Reading the interface between a minibinder and SecB

A tyrosine stands out from a helix of our target, the bacterial protein-export chaperone SecB, offering both an aromatic face and a hydroxyl group. The site around it combines helical surface with the edge of a beta sheet.

The target sequence is: MSEQENTTEAEQTEAAQSQTQAQQPQIQIQRVYLKDMSFESPNSPQSFSLTGKPEIGVELNSKGRQVADTAYEVVLNITVTSKSDDKVIYLAEIQQAGLFHIANVPEQAMGQVLGAFCPNILFPYAREAVDSLVSRGGFPAIMLSPVNFDALYAQNVAQQAAAQAAENGAAEPETKA

Our 63-residue binder starts as: QRVYVRKTPNYIYTYIEDTLEVVVGGKTYEIDIEISMEHRADKEKGINYEFELNIKIIIRPLN

Here is the predicted structure of the unmutated complex.
Amino acid sequence: MSEQENTTEAEQTEAAQSQTQAQQPQIQIQRVYLKDMSFESPNSPQSFSLTGKPEIGVELNSKGRQVADTAYEVVLNITVTSKSDDKVIYLAEIQQAGLFHIANVPEQAMGQVLGAFCPNILFPYAREAVDSLVSRGGFPAIMLSPVNFDALYAQNVAQQAAAQAAENGAAEPETKA
Amino acid sequence: QRVYVRKTPNYIYTYIEDTLEVVVGGKTYEIDIEISMEHRADKEKGINYEFELNIKIIIRPLN
């Protein structure tokens, strides 16, 4: 029944307005765009005759940068390398970018926005682009698993807190290489 | 698993690495994972925020 749904939405809207009256955070994607795309298969067609299973390297890099007052560019770079016996089968690289409007977000939350929220939005675009490149090269798609940027960010915050606690408690600085 | 953290008032860097074995469809793989996070900001000066997350994964078949 549409009245019950409308009533529920009205109640949620009223509560949200009450909570955000002092500060109204805004996070909006303004543009999604590809900054770079490249693919190489330097040892094809011989690579198609290989019967061994390749070693797959995946590098994912997300950089967030303020480019104006409320404008931030987040670039998600994915590089996939397939190798067999130190011989490159293919190399694929995608730089997937998004321009985000971010305003009225507390400073302590900015890291989570840039490090988790924004890359979460860009990852499906970047994953599709990588899989398309690899498939167009004649190789099986790698089908990247979803990356949980929220969990990664939370883990890093926990490590930072542990390091701060060790410093405050006169414990040894934790440095491991 | 190894962990490294460096933190100053305007800079935070975290590094985590680990190695896992997984079995998929009867095949065994070794997975090496490196994760680093770096951010820099001087929020009191309004300086541009810079954030970087890097994840490197190497998947090696063992059989």

All structures and outcomes here are computed, so any statement about binding describes a predicted interface that no experiment has tested. Each candidate is made from the best design so far, the parent, and compared with it.

The binder's fourth strand pairs with the target's edge strand. What happens there with L53V/I58M, when L53 touches target F149 and I58 rests against target E55? Little change is expected, and the parent stays. V53 keeps the backbone hydrogen bond to target S62 but loses F149, while M58 meets target G57. Preserved strand pairing may explain the tolerance.

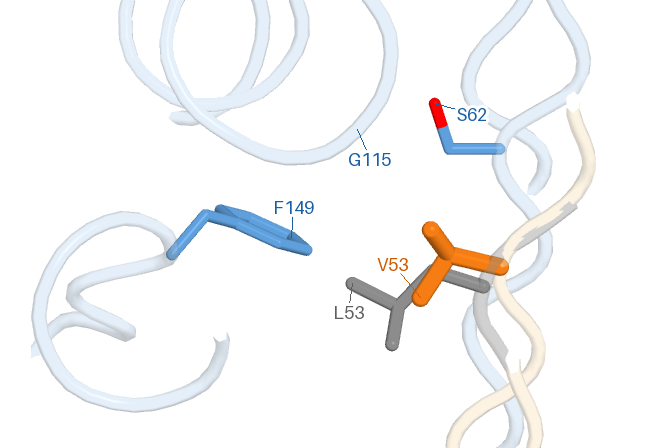
L53V is shown with the old side chain gray, the new one orange, and target S62, G115 and F149 blue. These views use one predicted model apiece and draw its polar contacts as dashes; only those that persist from model to model count as bonds in the text.

How about N48R, in a loop where the asparagine leans on target Q66? This is predicted to be neutral, and we leave it behind. Arginine touches the same glutamine, apparently finding no partner for its charge.

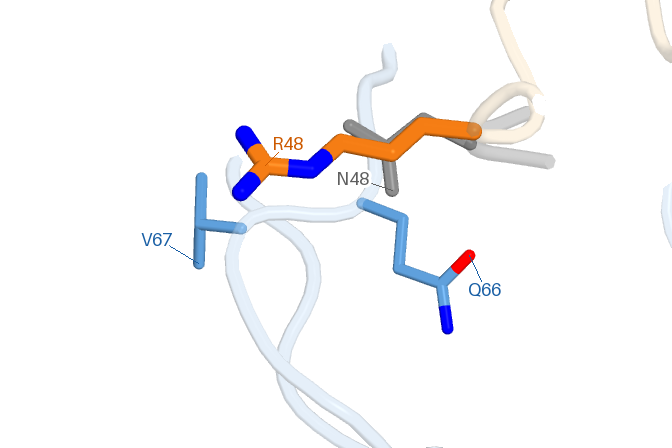
N48R is shown beside target Q66 and V67.

On the fourth strand, binder R60 forms a salt bridge with target E55. Does R60K matter? The prediction is about the same, so arginine stays. Lysine touches E55 without the bridge, suggesting that this ion pair contributes little.

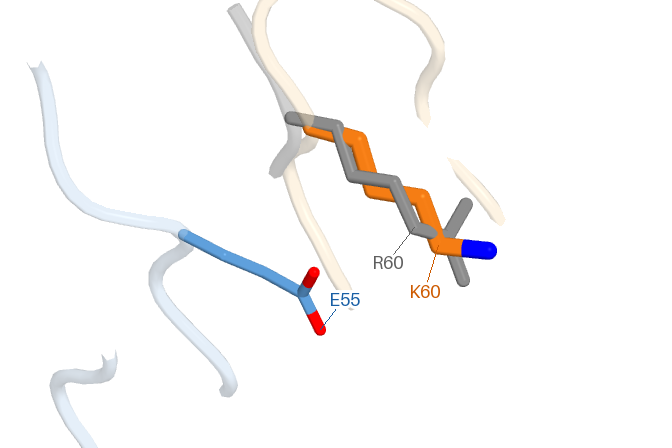
R60K appears with target E55.

At that strand's beginning, F51 contacts target L114 and G115, while E52 hydrogen-bonds to target N61 and touches K63. What would you expect from F51A/E52S? The pair is expected to hurt and is dropped. No reliable bound arrangement emerges, so we have no new contacts to read. Shrinking both side chains plausibly removes support, but we cannot divide the blame.

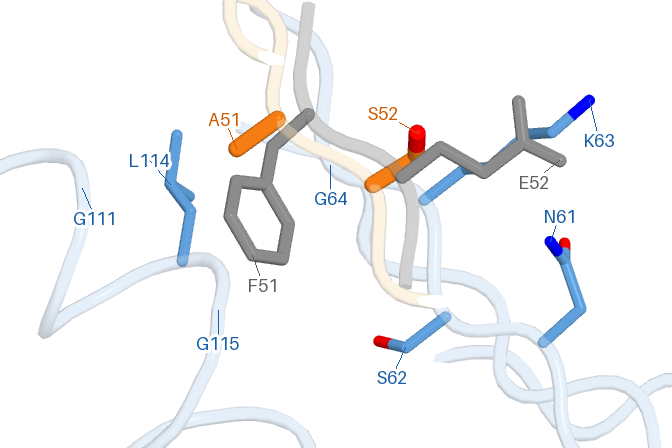
F51A/E52S is shown among target N61, K63, G64, L114 and G115.

The binder's last residue only grazes target K53. What does a ring do there, in N63F? No real difference is predicted, and the parent stands. Phenylalanine lies against K53, but contact at a presumably mobile chain end may be worth little.

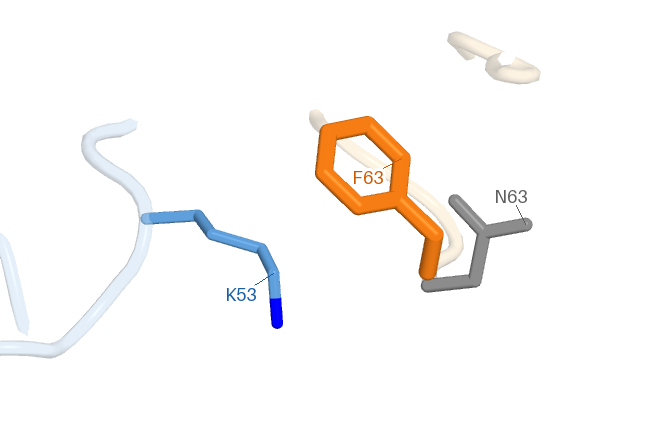
N63F appears beside target K53.

Binder loop residue Y49 makes a backbone hydrogen bond with target Q66. How does Y49H fare? It is expected to help, and this candidate becomes the parent. Histidine trades that bond for one to target E107 and touches M110, while binder F51 gains contact with target G111 and Y153. The smaller, polar ring may let the region settle against the helices.

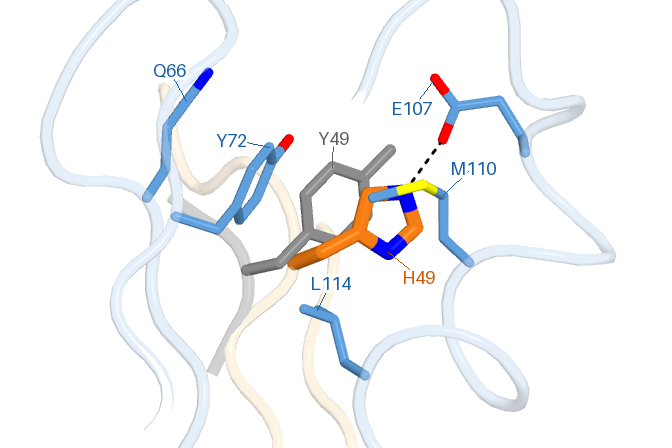
Y49H is shown with target Q66, Y72, E107 and M110.

F51 now touches target G111, L114, G115 and Y153, and binder I57, along the same strand, pairs with the backbone of target V58. What follows from F51T/I57M? It is expected to hurt badly and is discarded. Both backbone bonds survive and methionine adds contact with V58, but of those four helical partners threonine keeps only L114. Losing the ring is a plausible cause, though two things change at once.

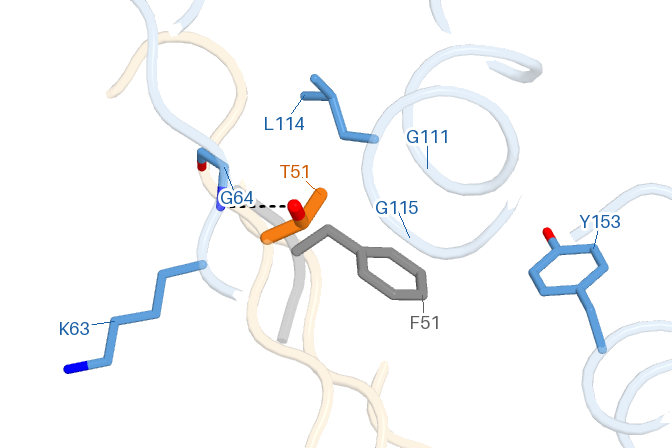
F51T is shown with target G64, G111, L114, G115 and Y153.

I12, on the second strand, touches target Q160, and P61, ending the fourth, touches target K53 and P54. Where does I12S/P61Q take us? The pair is expected to help, and both edits enter the parent. Serine hydrogen-bonds to Q160, and glutamine makes a backbone hydrogen bond with P54. Proline lacks a backbone NH, so replacing it probably extends the strand pairing, while a hydroxyl suits the target's amide. Either edit, or both, could be responsible.

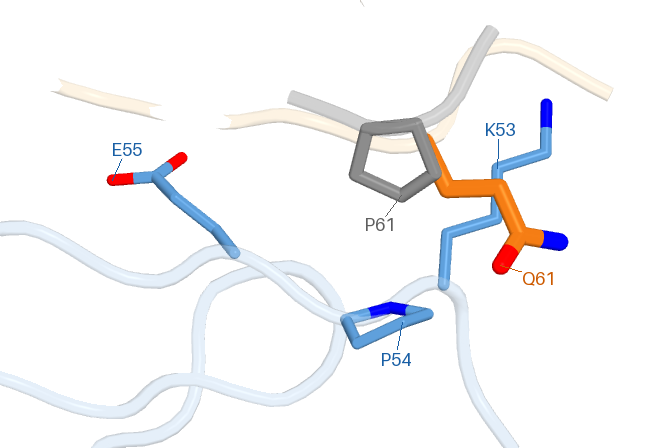
P61Q appears with target K53, P54 and E55.

Return to binder L53, beside target F149. Does moving its branch point with L53I make a difference? The prediction is level, and leucine stays. Isoleucine keeps F149 and the backbone bond while adding contact with target S62 and G115. Taken with the earlier valine, this suggests that several aliphatic shapes fit.

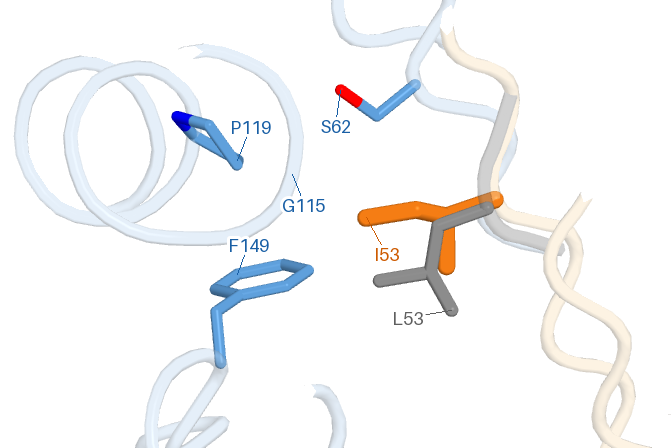
L53I is shown among target S62, G115, P119 and F149.

Second-strand T14 lies against target N156 and Q159 and hydrogen-bonds to Q160. What if T14S removes its methyl group? The edit is expected to be neutral and is not kept. Serine bonds to N156 instead, so one polar partner on this helix may substitute for another.

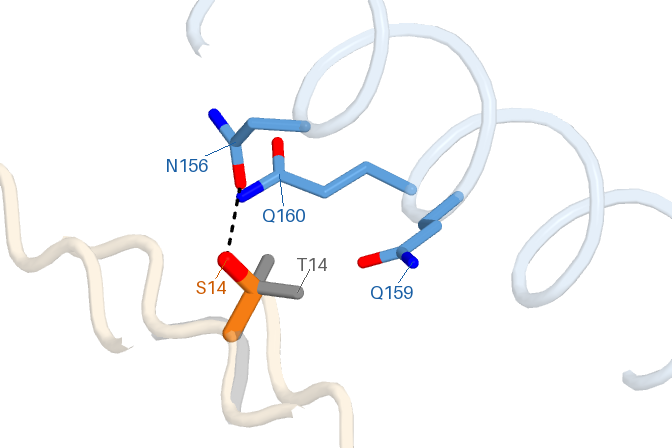
T14S appears with target N156, Q159 and Q160.

What about F51D/E52T, replacing the ring between target L114 and Y153 and the glutamate bonded to target N61? These edits are expected to hurt severely, leaving the parent in place. Aspartate retains the backbone bond to target G64 but otherwise touches only L114, and threonine scarcely reaches the target strand. A charge probably suits this largely nonpolar patch poorly, and the lost N61 bond may add to the cost.

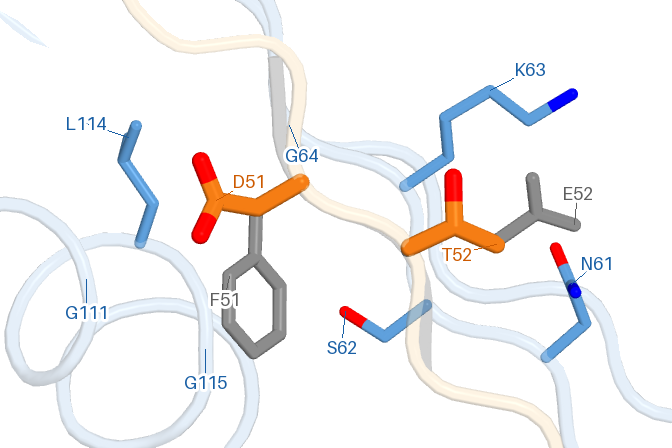
F51D/E52T is shown with target N61, K63, G64, G111 and L114.

On the third strand, M37 rests against target Y153 and N156. How does the more polar M37Q compare? Predicted binding hardly moves, so methionine remains. Glutamine keeps both contacts and adds a hydrogen bond to N156, which may merely repay the cost of taking its amide out of water.

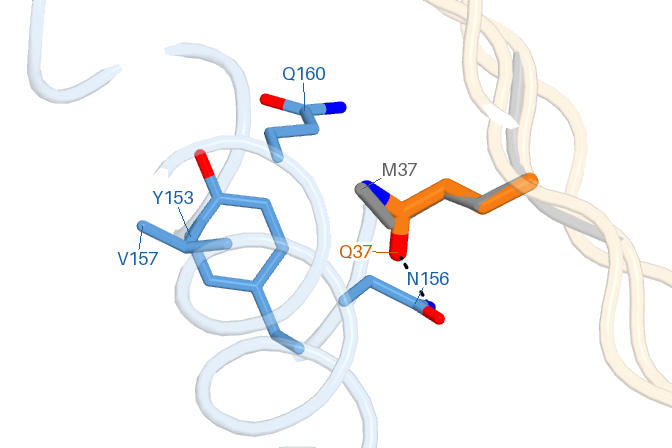
M37Q appears among target Y153, N156, V157 and Q160.

First-strand V3 now only brushes target Q159. Would you expect V3N to register? It comes out about even in the prediction and is set aside. Asparagine makes equally faint contact, as we might expect at the rim of an interface.

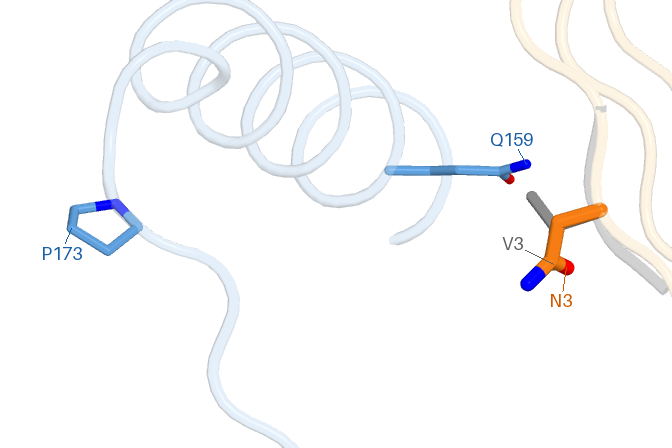
V3N is shown with target Q159 and P173.

What does F51T do alone, replacing the ring that meets target G111, L114, G115 and Y153? It is expected to hurt, and phenylalanine stays. Threonine adds a hydrogen bond to the backbone of target G64, yet keeps only L114 of those four. With the edit isolated, we can infer that the extra bond does not replace the ring's broad packing. The penalty is smaller than for F51T/I57M, although the parents also differ.

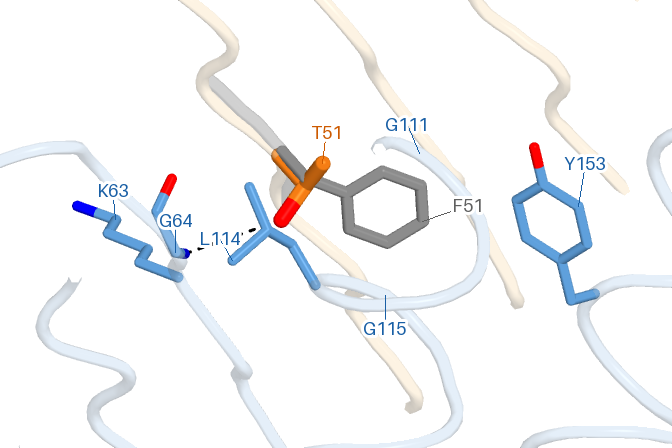
F51T appears with target K63, G64, G111, L114, G115 and Y153.

The binder's first two residues skim the target's tail around T175. What comes of Q1D/R2S? This candidate is expected to hurt binding and is dropped. Neither new residue holds a steady contact. Added negative charge might be unwelcome near an acidic target, but such faint contacts do not explain the result.

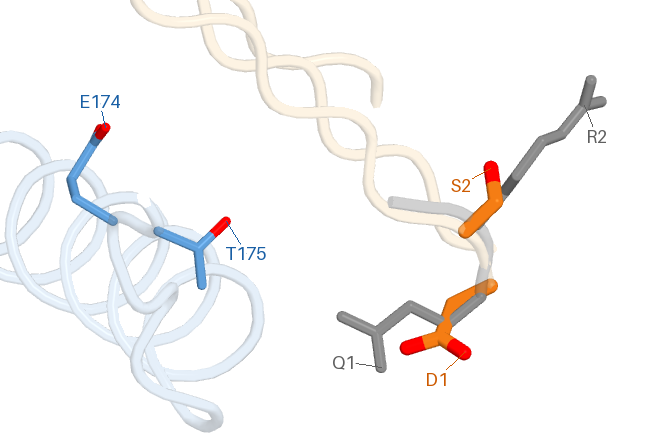
Q1D/R2S is shown with target E174 and T175.

Binder A41 sits in a loop with no lasting target contact. What does A41N bring? It is expected to help, and we carry it forward. Asparagine hydrogen-bonds to target E107, which binder H49 and K43 also engage. A carboxylate can accept several hydrogen bonds, so another donor plausibly secures the loop. Binder N48 also gains a bond to target Y72.

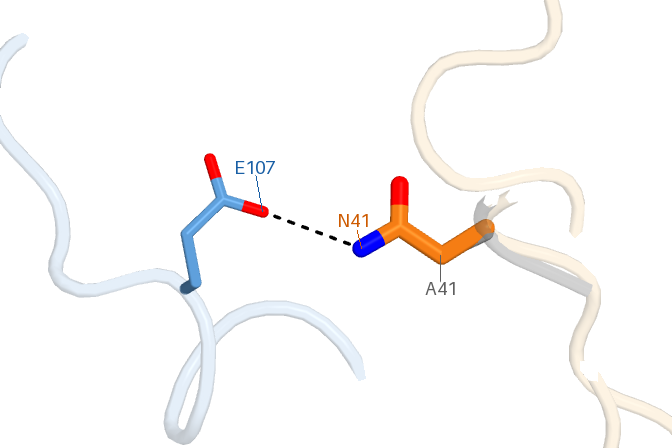
A41N appears beside target E107.

Third-strand H39 lightly touches target G111, and I57 pairs with target V58. How should we judge H39R/I57A? Together they are expected to hurt, so neither is kept. Arginine hydrogen-bonds to target Y153 and alanine preserves the backbone pairing, but binder F51 loses G111 and binder S12 loses its bond to target Q160. Arginine may crowd the ring, or alanine may support the strand less well. This candidate cannot tell us which.

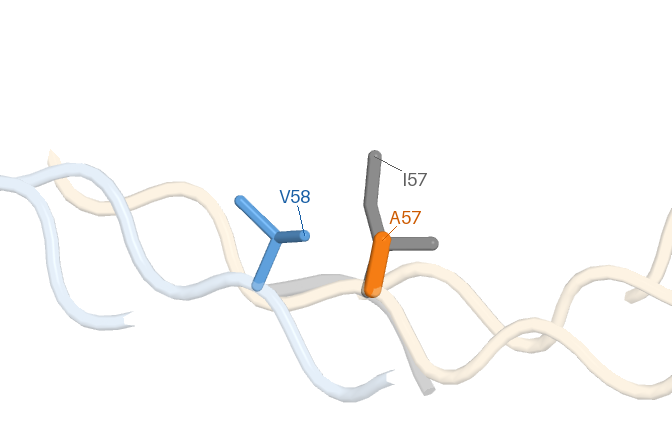
I57A is shown with target V58.

In the binder loop, N48 touches target Q66 and bonds to Y72, while H49 bonds to target E107. What do two tyrosines do, in N48Y/H49Y? They are expected to hurt greatly, and the parent holds. Y48 hardly reaches Q66, and Y49 lies against target Y72, E107 and M110, with both hydrogen bonds gone. Bulk seems a poor substitute for these polar contacts. That agrees with Y49H, though we cannot assign the whole loss to position 49.

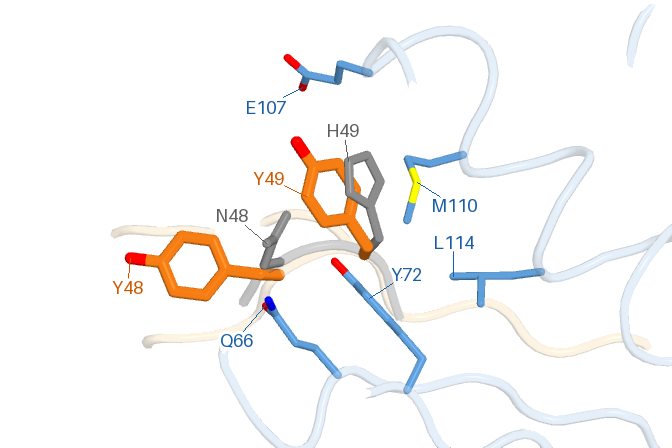
N48Y/H49Y appears among target Q66, Y72, E107, M110 and L114.

Binder N54 reaches across the paired strands to hydrogen-bond with target E59. What is the effect of N54A? The edit is expected to hurt, and asparagine stays. Alanine only grazes target L60 and N61, and binder S12, N48 and Q61 lose hydrogen bonds too. The amide may help align the interface well beyond its own position.

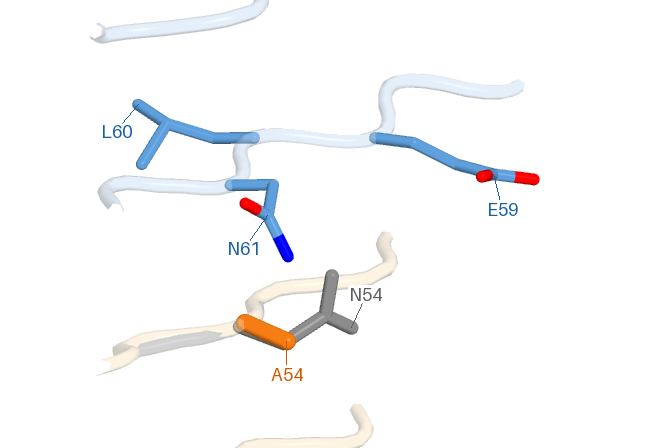
N54A is shown with target E59, L60 and N61.

The best design overall carries I12S/A41N/Y49H/P61Q. Its interface is modelled with confidence and predicted to be far better than the starting one.

Its sequence is: QRVYVRKTPNYSYTYIEDTLEVVVGGKTYEIDIEISMEHRNDKEKGINHEFELNIKIIIRQLN

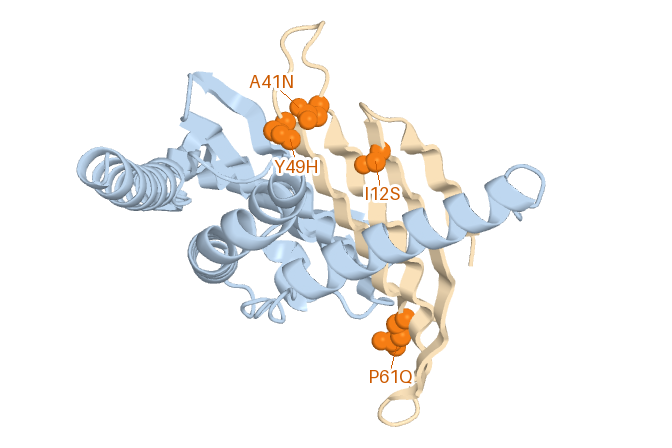
The final complex is shown with the target pale blue, the binder pale orange, and side chains that differ from the start as orange spheres.

So what does SecB want from a binder? The predictions favor a strand whose positions 51, 53, 55, 57, 59 and 61 pair with the target backbone from G64 to P54, with a free backbone NH at 61. Along it, they favor phenylalanine at 51 against target G111, L114, G115 and Y153, aliphatic side chains at 53 and 55 toward target F149 and L152, and asparagine at 54 facing target E59. Around it, they favor compact hydrogen-bonding residues: N41 and H49 for target E107, and possibly S12 for target Q160.

Binder positions 3, 14, 37, 60 and 63 tolerate the replacements tried. The predictions argue against a small or charged residue at 51 and alanine at 54, and against the combinations N48Y/H49Y, H39R/I57A and Q1D/R2S.